Nanobody design against a DUF3253 domain-containing protein

The surface this nanobody covers is mostly helical: one face of a helix near the target's N-terminus, the loop after it, and neighbouring patches on either side. The target is a DUF3253 domain-containing protein from leotiomyceta. All structures and binding outcomes here come from prediction, and none is measured.

Target sequence: MPLTDPQRPIVLAHTQRLLSTRDYPKTICPSEVARAFSAAELQMLNARSWRDAMEHVREVLWELREEGKVEILQRGEVLGDDVGLGDVRGPIRVRGKKED

Starting nanobody: QVQLQESGGGLVQPGGSLRLSCSASGSISGINIVGWYRQALGKQRELVANIYPEDITLYIDSVKGRFTISRDNAKNMVYLQMNSLKPEDTAVYFCNADVVLSSSTLKAYDYWGQGTQVTVSS

Computed backbone of the complex, before any changes:
């Protein structure tokens, strides 16, 4: 199911916090965001564990990429704009955009 | 540099009320997640309540209906109204805020207050 209005702010907020732990060009793993959710937050996300919440995290990451706020990488290379959430296979890394 | 300061703790009888305040000082562009955590003697720190962007709130089950988190963004203040207090609510309460320092970045930095003691005892 897509993220609901109450769920999106929770996932986005944790994503922003985790991105702050790394300076460009360093990256985070999406699982670092998912593992940051409290038990109460997991309940709000309808997730039994951080693993169940991973799809929510990925949805926020693709939204942020569409907004031009993050880069998604696979095997050290930035994914092309034509690669959507449903197209990607395997582990990804994420970082914020380089600051001017 | 951002600093968080809690106030409003103290000693109350069971069934009483306290209002905790957390003020944020420093150059702040915005606030992402703000919340209250508590740590009872000999136990791990636990979440009590969070407030997220768009004023989405979340409470742990043991405080639902008794505690209310709110904020005043213009004053950089966050509040925790605690009603119907019980001995098991006794703990040091910490304000935690995830703060945006510049509107030009997607980064929010984590800060903690020093804590305020709440004791519920007859």

Numbering is sequential along each chain, not by an antibody scheme. At the start, CDR1 lies against target Ala13 and His14, CDR2 covers Pro6, Pro9, Ile10, Ala40 and Glu41, and CDR3 runs along Gln16 to Asp23 and reaches Leu64 and Lys69. Each step makes substitutions in the running best, initially this starting nanobody, and is compared with it.

Step 1 is p.Ile33Glu + p.Lys107Glu. Ile33 in CDR1 rests on target Ala13 and His14, while Lys107 in CDR3 touches Ser20, hydrogen-bonds to the Arg22 backbone and forms a salt bridge with Asp23. The pair is predicted to be very harmful and is dropped. No reliable complex emerges; burying a carboxylate and facing Asp23 with another acid are both plausible causes.

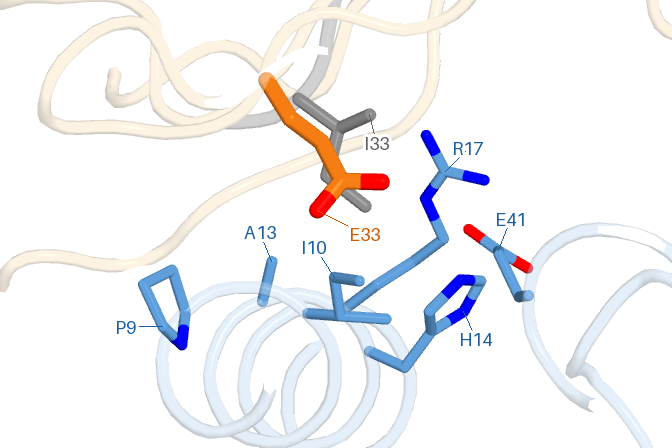
The p.Ile33Glu substitution, overlaid on the earlier pose near target Ala13, His14 and Arg17, with the old side chain gray, the new one orange and target residues blue. Each close-up shows one of several predicted models, with close polar atoms joined by dashes; the text counts only contacts that most of the models share.

Step 2 makes p.Tyr52Trp + p.Ile56Val + p.Leu106Asp. Tyr52 touches target Ile10 and hydrogen-bonds to Glu41, Ile56 covers Pro6 and Pro9, and Leu106 sits among Gln16, Leu19, Leu64 and Lys69. Binding is predicted to weaken greatly, so none is kept. The binder's placement becomes uncertain. Aspartate probably suits the largely nonpolar patch at 106 poorly, though the bulkier tryptophan could also interfere.

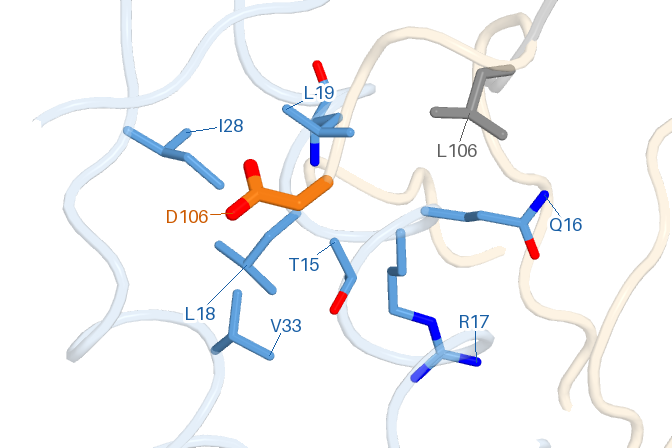
The p.Leu106Asp substitution, overlaid on the earlier pose near target Gln16 and Leu19.

Step 3 combines p.Thr57Gly + p.Asp98Gln + p.Ala108Asn. Thr57 grazes target Met44, Asp98 forms a salt bridge with Arg17, and the Ala108 backbone hydrogen-bonds to Ser20. This is predicted to diminish binding sharply and is discarded. Without a dependable pose, charge loss, crowding at 108 and a looser CDR2 cannot be told apart.

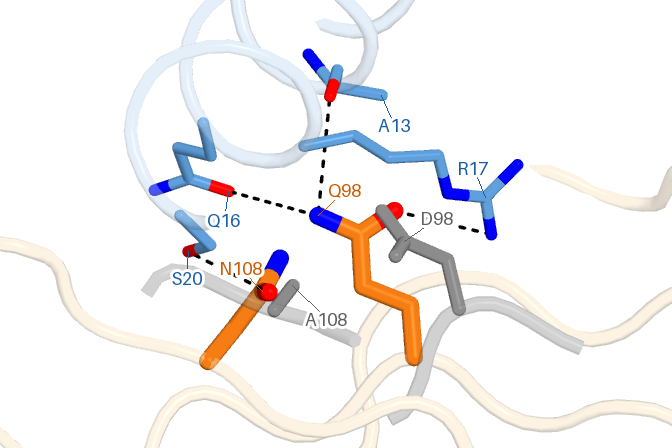
The p.Ala108Asn and p.Asp98Gln substitutions with target Gln16, Arg17 and Ser20.

Step 4, p.Asp98Arg + p.Lys107Arg, changes the salt-bridge partners of target Arg17 and Asp23, respectively. It is predicted to be harmful and is not retained. Arg107 still pairs with Asp23 but loses the Ser20 and Arg22 contacts. Arg98 hydrogen-bonds to the Ala13 backbone yet lies close to Arg17, where like charges probably repel. Binder Asn32 and Tyr109 also lose contacts.

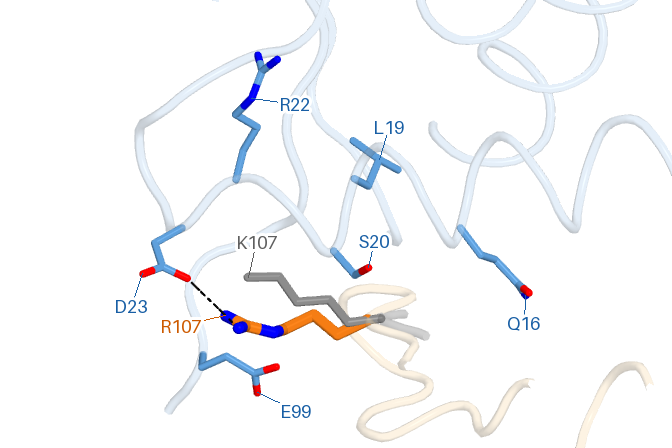
The p.Lys107Arg substitution with target Ser20, Arg22 and Asp23.

In step 5, p.Ile33Met + p.Thr105Ser, the isoleucine lies on target Ala13 and His14, and the threonine only brushes Glu99. The pair is predicted to strengthen binding greatly and becomes the running best. Met33 keeps both contacts, Ser105 hydrogen-bonds to Glu99, and binder Asp110 packs against Arg17, although Asn32 loses its bond to Ala13. Both new side chains lack beta branching and may settle more easily, but their contributions are not separated.

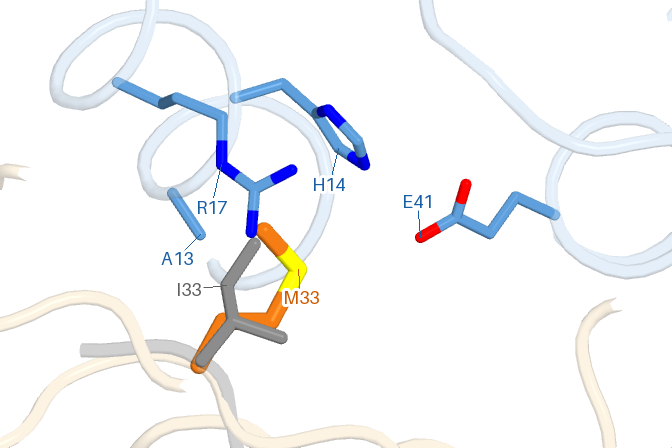
The p.Ile33Met substitution with target Ala13, His14 and Arg17.

Step 6 brings p.Asn32Arg + p.Leu106Val + p.Tyr109Ile. Asn32 now hydrogen-bonds to target Gln16, as does the backbone of Leu106 from its nonpolar patch, and Tyr109 rests on Ser20. The set is predicted to be harmless, with no gain, and the running best stands. However, the binder docks differently: Arg32 bonds to the Ala36 backbone, and Val106 and Ile109 have no stable contacts. This says little about their fit in the original pose.

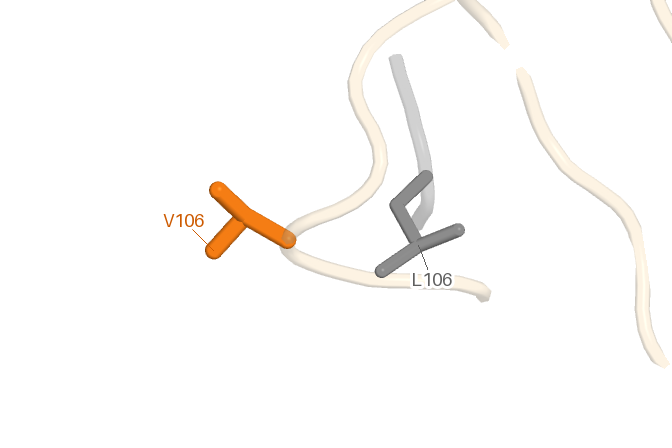
The p.Leu106Val substitution, with the old binder overlaid on the new pose and no target residue near enough to draw.

Step 7 is p.Asn32Val + p.Pro53Thr + p.Leu106Val. Asn32 bonds to target Gln16, Pro53 skims Pro9, and Leu106 contacts Gln16, Leu19, Leu64 and Lys69. The combination is predicted to be helpful, and all three carry forward. Val32 lies against Ala13 and Gln16, Thr53 still skims Pro9, and Val106 keeps the backbone bond to Gln16 while touching Leu19, Leu64, Lys69 and now Val70. A better nonpolar fit may outweigh the packing lost at binder Met33, Tyr52 and Asp110.

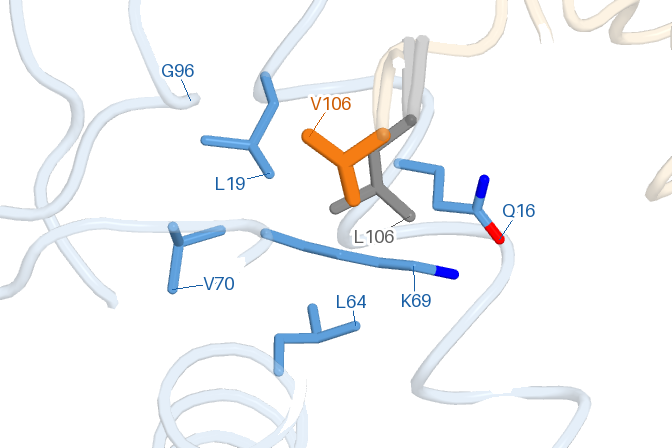
The p.Leu106Val substitution with target Gln16, Leu19, Leu64, Lys69 and Val70.

Step 8 tries p.Leu58His + p.Lys107Tyr. Leu58 covers target Ala40, Glu41 and Met44; Lys107 lies along Leu19 and Ser20 and bonds to the Arg22 backbone. Predicted binding weakens severely, and the pair is dropped. The pose shifts, leaving His58 only grazing Ala40. Tyr107 gains backbone partners in target Gly96 and Lys97, but binder Asn96 and Ser105 lose their bonds to Arg17 and Glu99. The new contacts apparently do not repay that disruption.

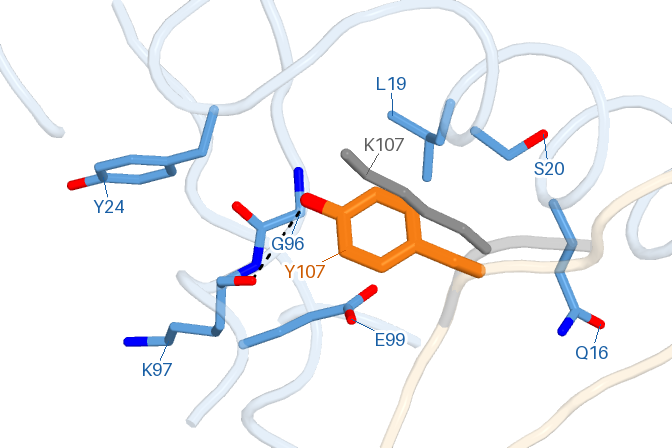
The p.Lys107Tyr substitution with target Leu19, Ser20, Gly96, Lys97 and Glu99.

Step 9 shortens three side chains with p.Met33Ala + p.Glu54Gly + p.Val100Ser. Met33 rests on target Ala13, while Glu54 and Val100 just reach Pro9 and Gln16, respectively. The change is predicted to be harmless, and the running best stays. Ala33 hardly meets Ala13, the other two lose contact, and binder Asp110 packs against Arg17 again. These three side chains appear to contribute little here.

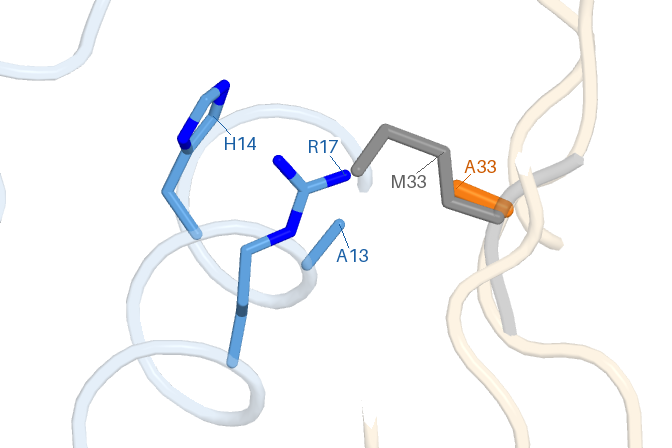
The p.Met33Ala substitution with target Ala13, His14 and Arg17.

Step 10 alters CDR2 with p.Thr53Leu + p.Glu54Leu + p.Leu58Asp. The first two positions skim target Pro9, and Leu58 covers Ala40, Glu41 and Met44. The trio is predicted to be highly harmful and is set aside. No trustworthy pose is found. A likely contributor is Asp58, which would replace nonpolar packing with a negative charge beside Glu41.

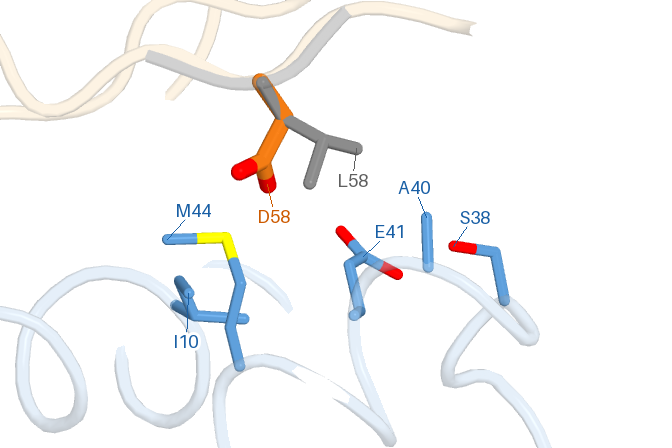
The p.Leu58Asp substitution, overlaid on the earlier pose near target Ala40, Glu41 and Met44.

In step 11, p.Val32Ile + p.Val106Arg, Val32 starts against target Ala13 and Gln16, and Val106 against Leu19, Leu64, Lys69 and Val70. This is predicted to diminish binding greatly and is not kept. Ile32 retains only Ala13. Arg106 keeps the backbone bond to Gln16 but packs only against Lys69, and binder Ser105 loses Glu99. A long, charged side chain seems unable to fill the nonpolar patch.

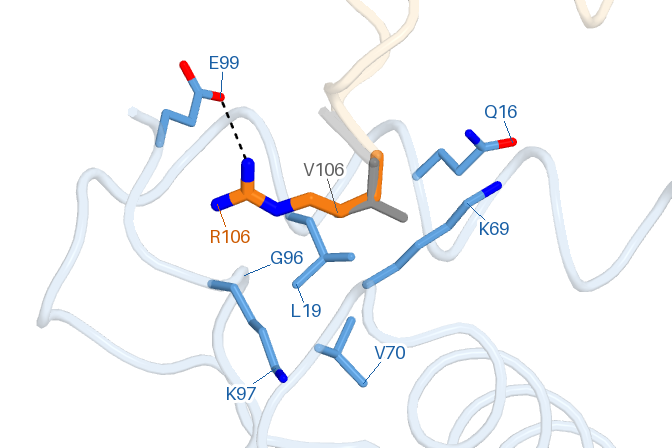
The p.Val106Arg substitution with target Gln16, Leu19, Lys69 and Val70.

Step 12 makes p.Ser29Tyr + p.Glu54Gly + p.Ile56Val. Ser29 has no lasting target contact, Glu54 brushes Pro9, and Ile56 covers Pro6 and Pro9. The set is predicted to boost binding and becomes the running best. Tyr29 and Gly54 make no stable contact, and Val56 touches only Pro6. Binder Asp110 gains packing on target Arg17 while Asn96 loses its bond there. The contacts do not explain the gain.

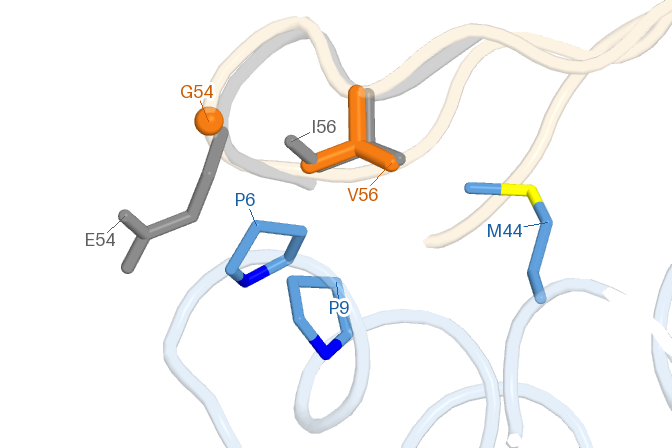
The p.Ile56Val and p.Glu54Gly substitutions with target Pro6, Pro9 and Met44.

Step 13 is p.Tyr52Gln + p.Asp98Tyr + p.Val106Leu. Tyr52 lies on target Pro9 and Ile10 and bonds to Glu41, Asp98 pairs with Arg17, and Val106 fills the Leu19 and Leu64 patch. It is predicted to weaken binding drastically and is discarded. The complex cannot be placed reliably. Since earlier designs accommodate Leu106, losing the ring at 52 or adding one at 98 seems the likelier cause.

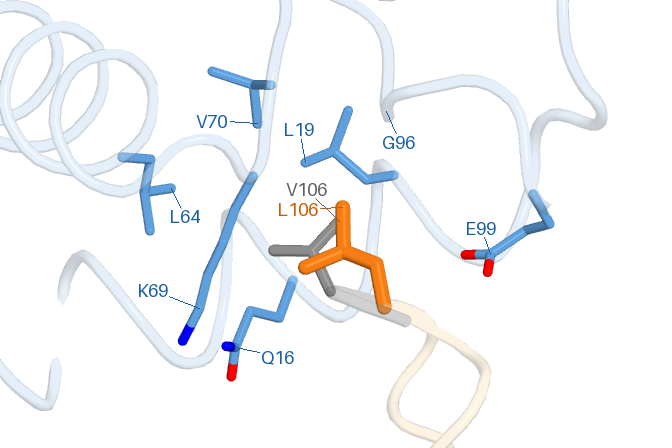
The p.Val106Leu substitution with target Leu19, Leu64, Lys69 and Val70.

Step 14 combines p.Val32Asn + p.Tyr59Phe + p.Ser105Thr. Val32 touches target Ala13, Tyr59 grazes Ala40, and Ser105 bonds to Glu99. The combination is predicted to be harmful, so the running best is unchanged. Asn32 keeps Ala13 and bonds to Gln16, Thr105 keeps its Glu99 bond and adds packing, and Phe59 loses contact. These contacts offer no clear reason, although two substitutions reverse parts of earlier predicted gains.

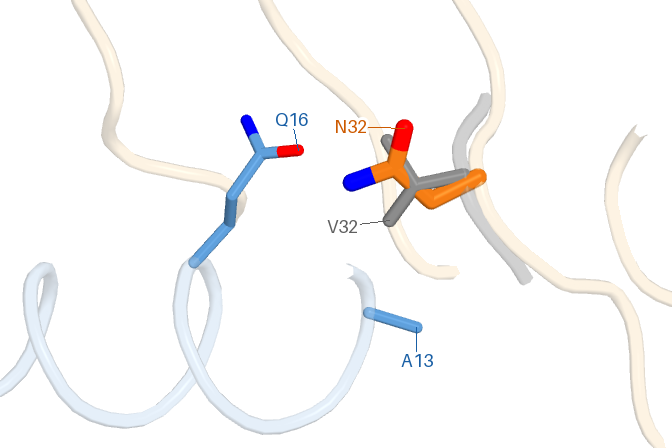
The p.Val32Asn substitution with target Ala13 and Gln16.

Step 15 tries p.Asp98Ala + p.Val100Ser + p.Leu101Arg. Asp98 forms its salt bridge with target Arg17, Val100 skims Gln16, and Leu101 has no regular partner. This is predicted to be harmless but brings no advantage and is not adopted. Ala98 just reaches Arg17, and the other two make no stable contact. Binder Asp110 now pairs with Arg17, probably compensating, while Met33 packs against that arginine and Lys107 pairs with Asp23.

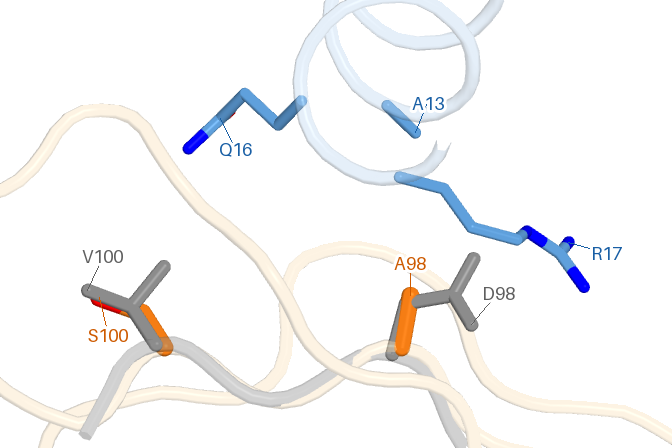
The p.Asp98Ala and p.Val100Ser substitutions with target Ala13, Gln16 and Arg17.

Step 16 brings p.Leu58Ile + p.Ser105Asp + p.Ala108His. Leu58 covers target Ala40, Glu41 and Met44, Ser105 bonds to Glu99, and Ala108 sits against Gln16, with backbone bonds to Gln16 and Ser20. Binding is predicted to diminish steeply, and the set is dropped. Ile58 keeps its partners and adds Ile10, but Asp105 loses Glu99 and His108 trades the backbone-to-backbone bond with Gln16 for another hydrogen bond. Binder Val106 loses Gln16, Leu19 and Leu64. Repulsion at 105 or bulk at 108 may lift the loop, despite new bonds to Arg17 and Asp23 elsewhere.

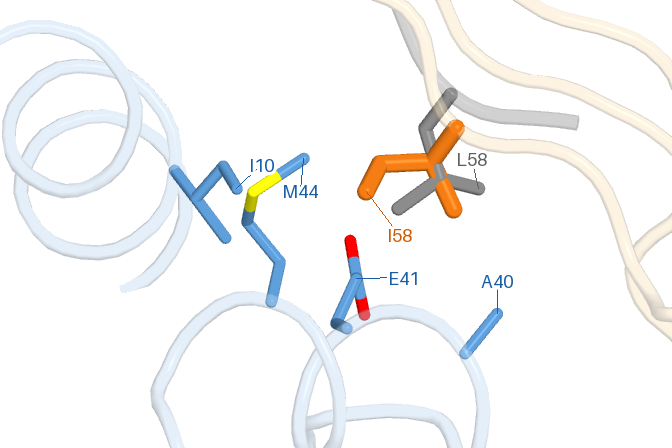
The p.Leu58Ile substitution with target Ile10, Ala40, Glu41 and Met44.

Step 17 is p.Tyr52Phe + p.Asp98Ser + p.Ser104Arg. Tyr52 lies on target Pro9 and Ile10 and bonds to Glu41, Asp98 pairs with Arg17, and Ser104 brushes Glu99. The set is predicted to be harmless, leaving the running best in place. Phe52 packs against Pro9, Ile10, Ala13 and Glu41, suggesting that the ring matters more than the hydroxyl. Ser98 hardly touches Arg17, but binder Asp110 again supplies the salt bridge, and Arg104 forms another with target Asp100.

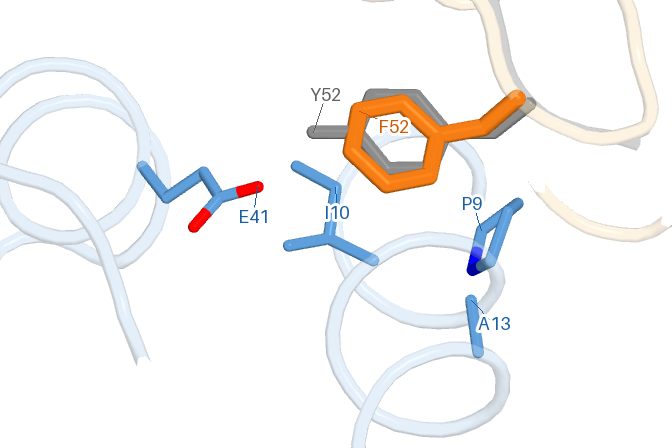
The p.Tyr52Phe substitution with target Pro9, Ile10, Ala13 and Glu41.

Step 18 makes p.Leu58Tyr + p.Val106Gln + p.Lys107Leu. Leu58 covers target Ala40, Glu41 and Met44, Val106 fills the Leu19 and Leu64 patch, and Lys107 lies along Leu19 and Ser20 and bonds to the Arg22 backbone. This is predicted to be very harmful and is not kept. No convincing pose results. Extra bulk at 58, polarity at 106 and the missing amine at 107 could each contribute.

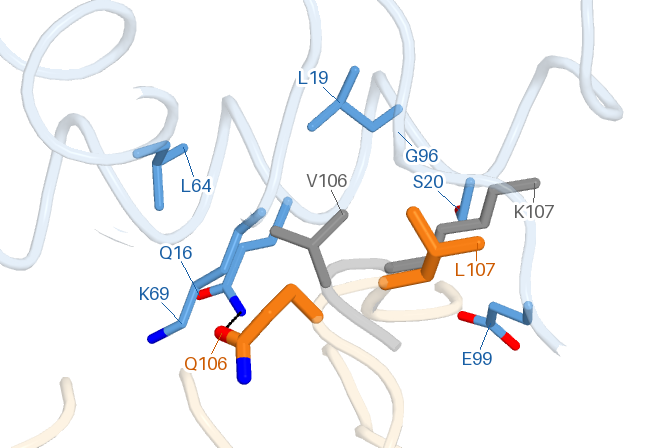
The p.Val106Gln and p.Lys107Leu substitutions with target Leu19, Ser20, Leu64 and Lys69.

The overall best is the step 12 design, which has a confidently modelled interface and is predicted to bind far better than the start. It carries p.Ser29Tyr + p.Asn32Val + p.Ile33Met + p.Pro53Thr + p.Glu54Gly + p.Ile56Val + p.Thr105Ser + p.Leu106Val.

Final nanobody: QVQLQESGGGLVQPGGSLRLSCSASGSIYGIVMVGWYRQALGKQRELVANIYTGDVTLYIDSVKGRFTISRDNAKNMVYLQMNSLKPEDTAVYFCNADVVLSSSSVKAYDYWGQGTQVTVSS

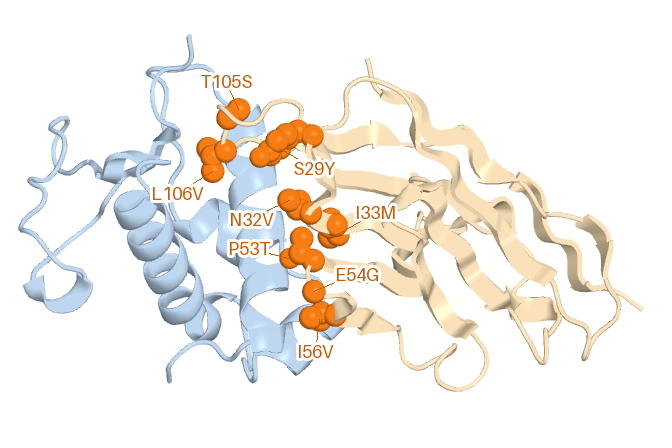
The whole final complex, with the target pale blue, the binder pale orange and side chains that differ from the start as orange spheres.

Against this target, the predictions favor a CDR3 held close to the first helix. That means a compact nonpolar residue at binder 106 for target Leu19, Leu64 and Val70, with serine at 105 for Glu99, lysine at 107 for the Arg22 backbone, and alanine at 108, whose backbone bonds to Gln16 and Ser20. Target Arg17 appears to want an acidic partner, from either binder 98 or 110. In the other loops, the predictions favor valine at 32 against target Ala13, an aromatic ring at 52 over Pro9 and Ile10, and leucine at 58 over Ala40 and Met44. Binder positions 54, 100 and 101 look more tolerant.

The predictions disfavor charged or polar residues in the nonpolar patch at 106, acids at 33, 58, 105 and 107, arginine at 98, and larger side chains at 108. Because every step changes several residues together, each of these preferences is an inference from combinations.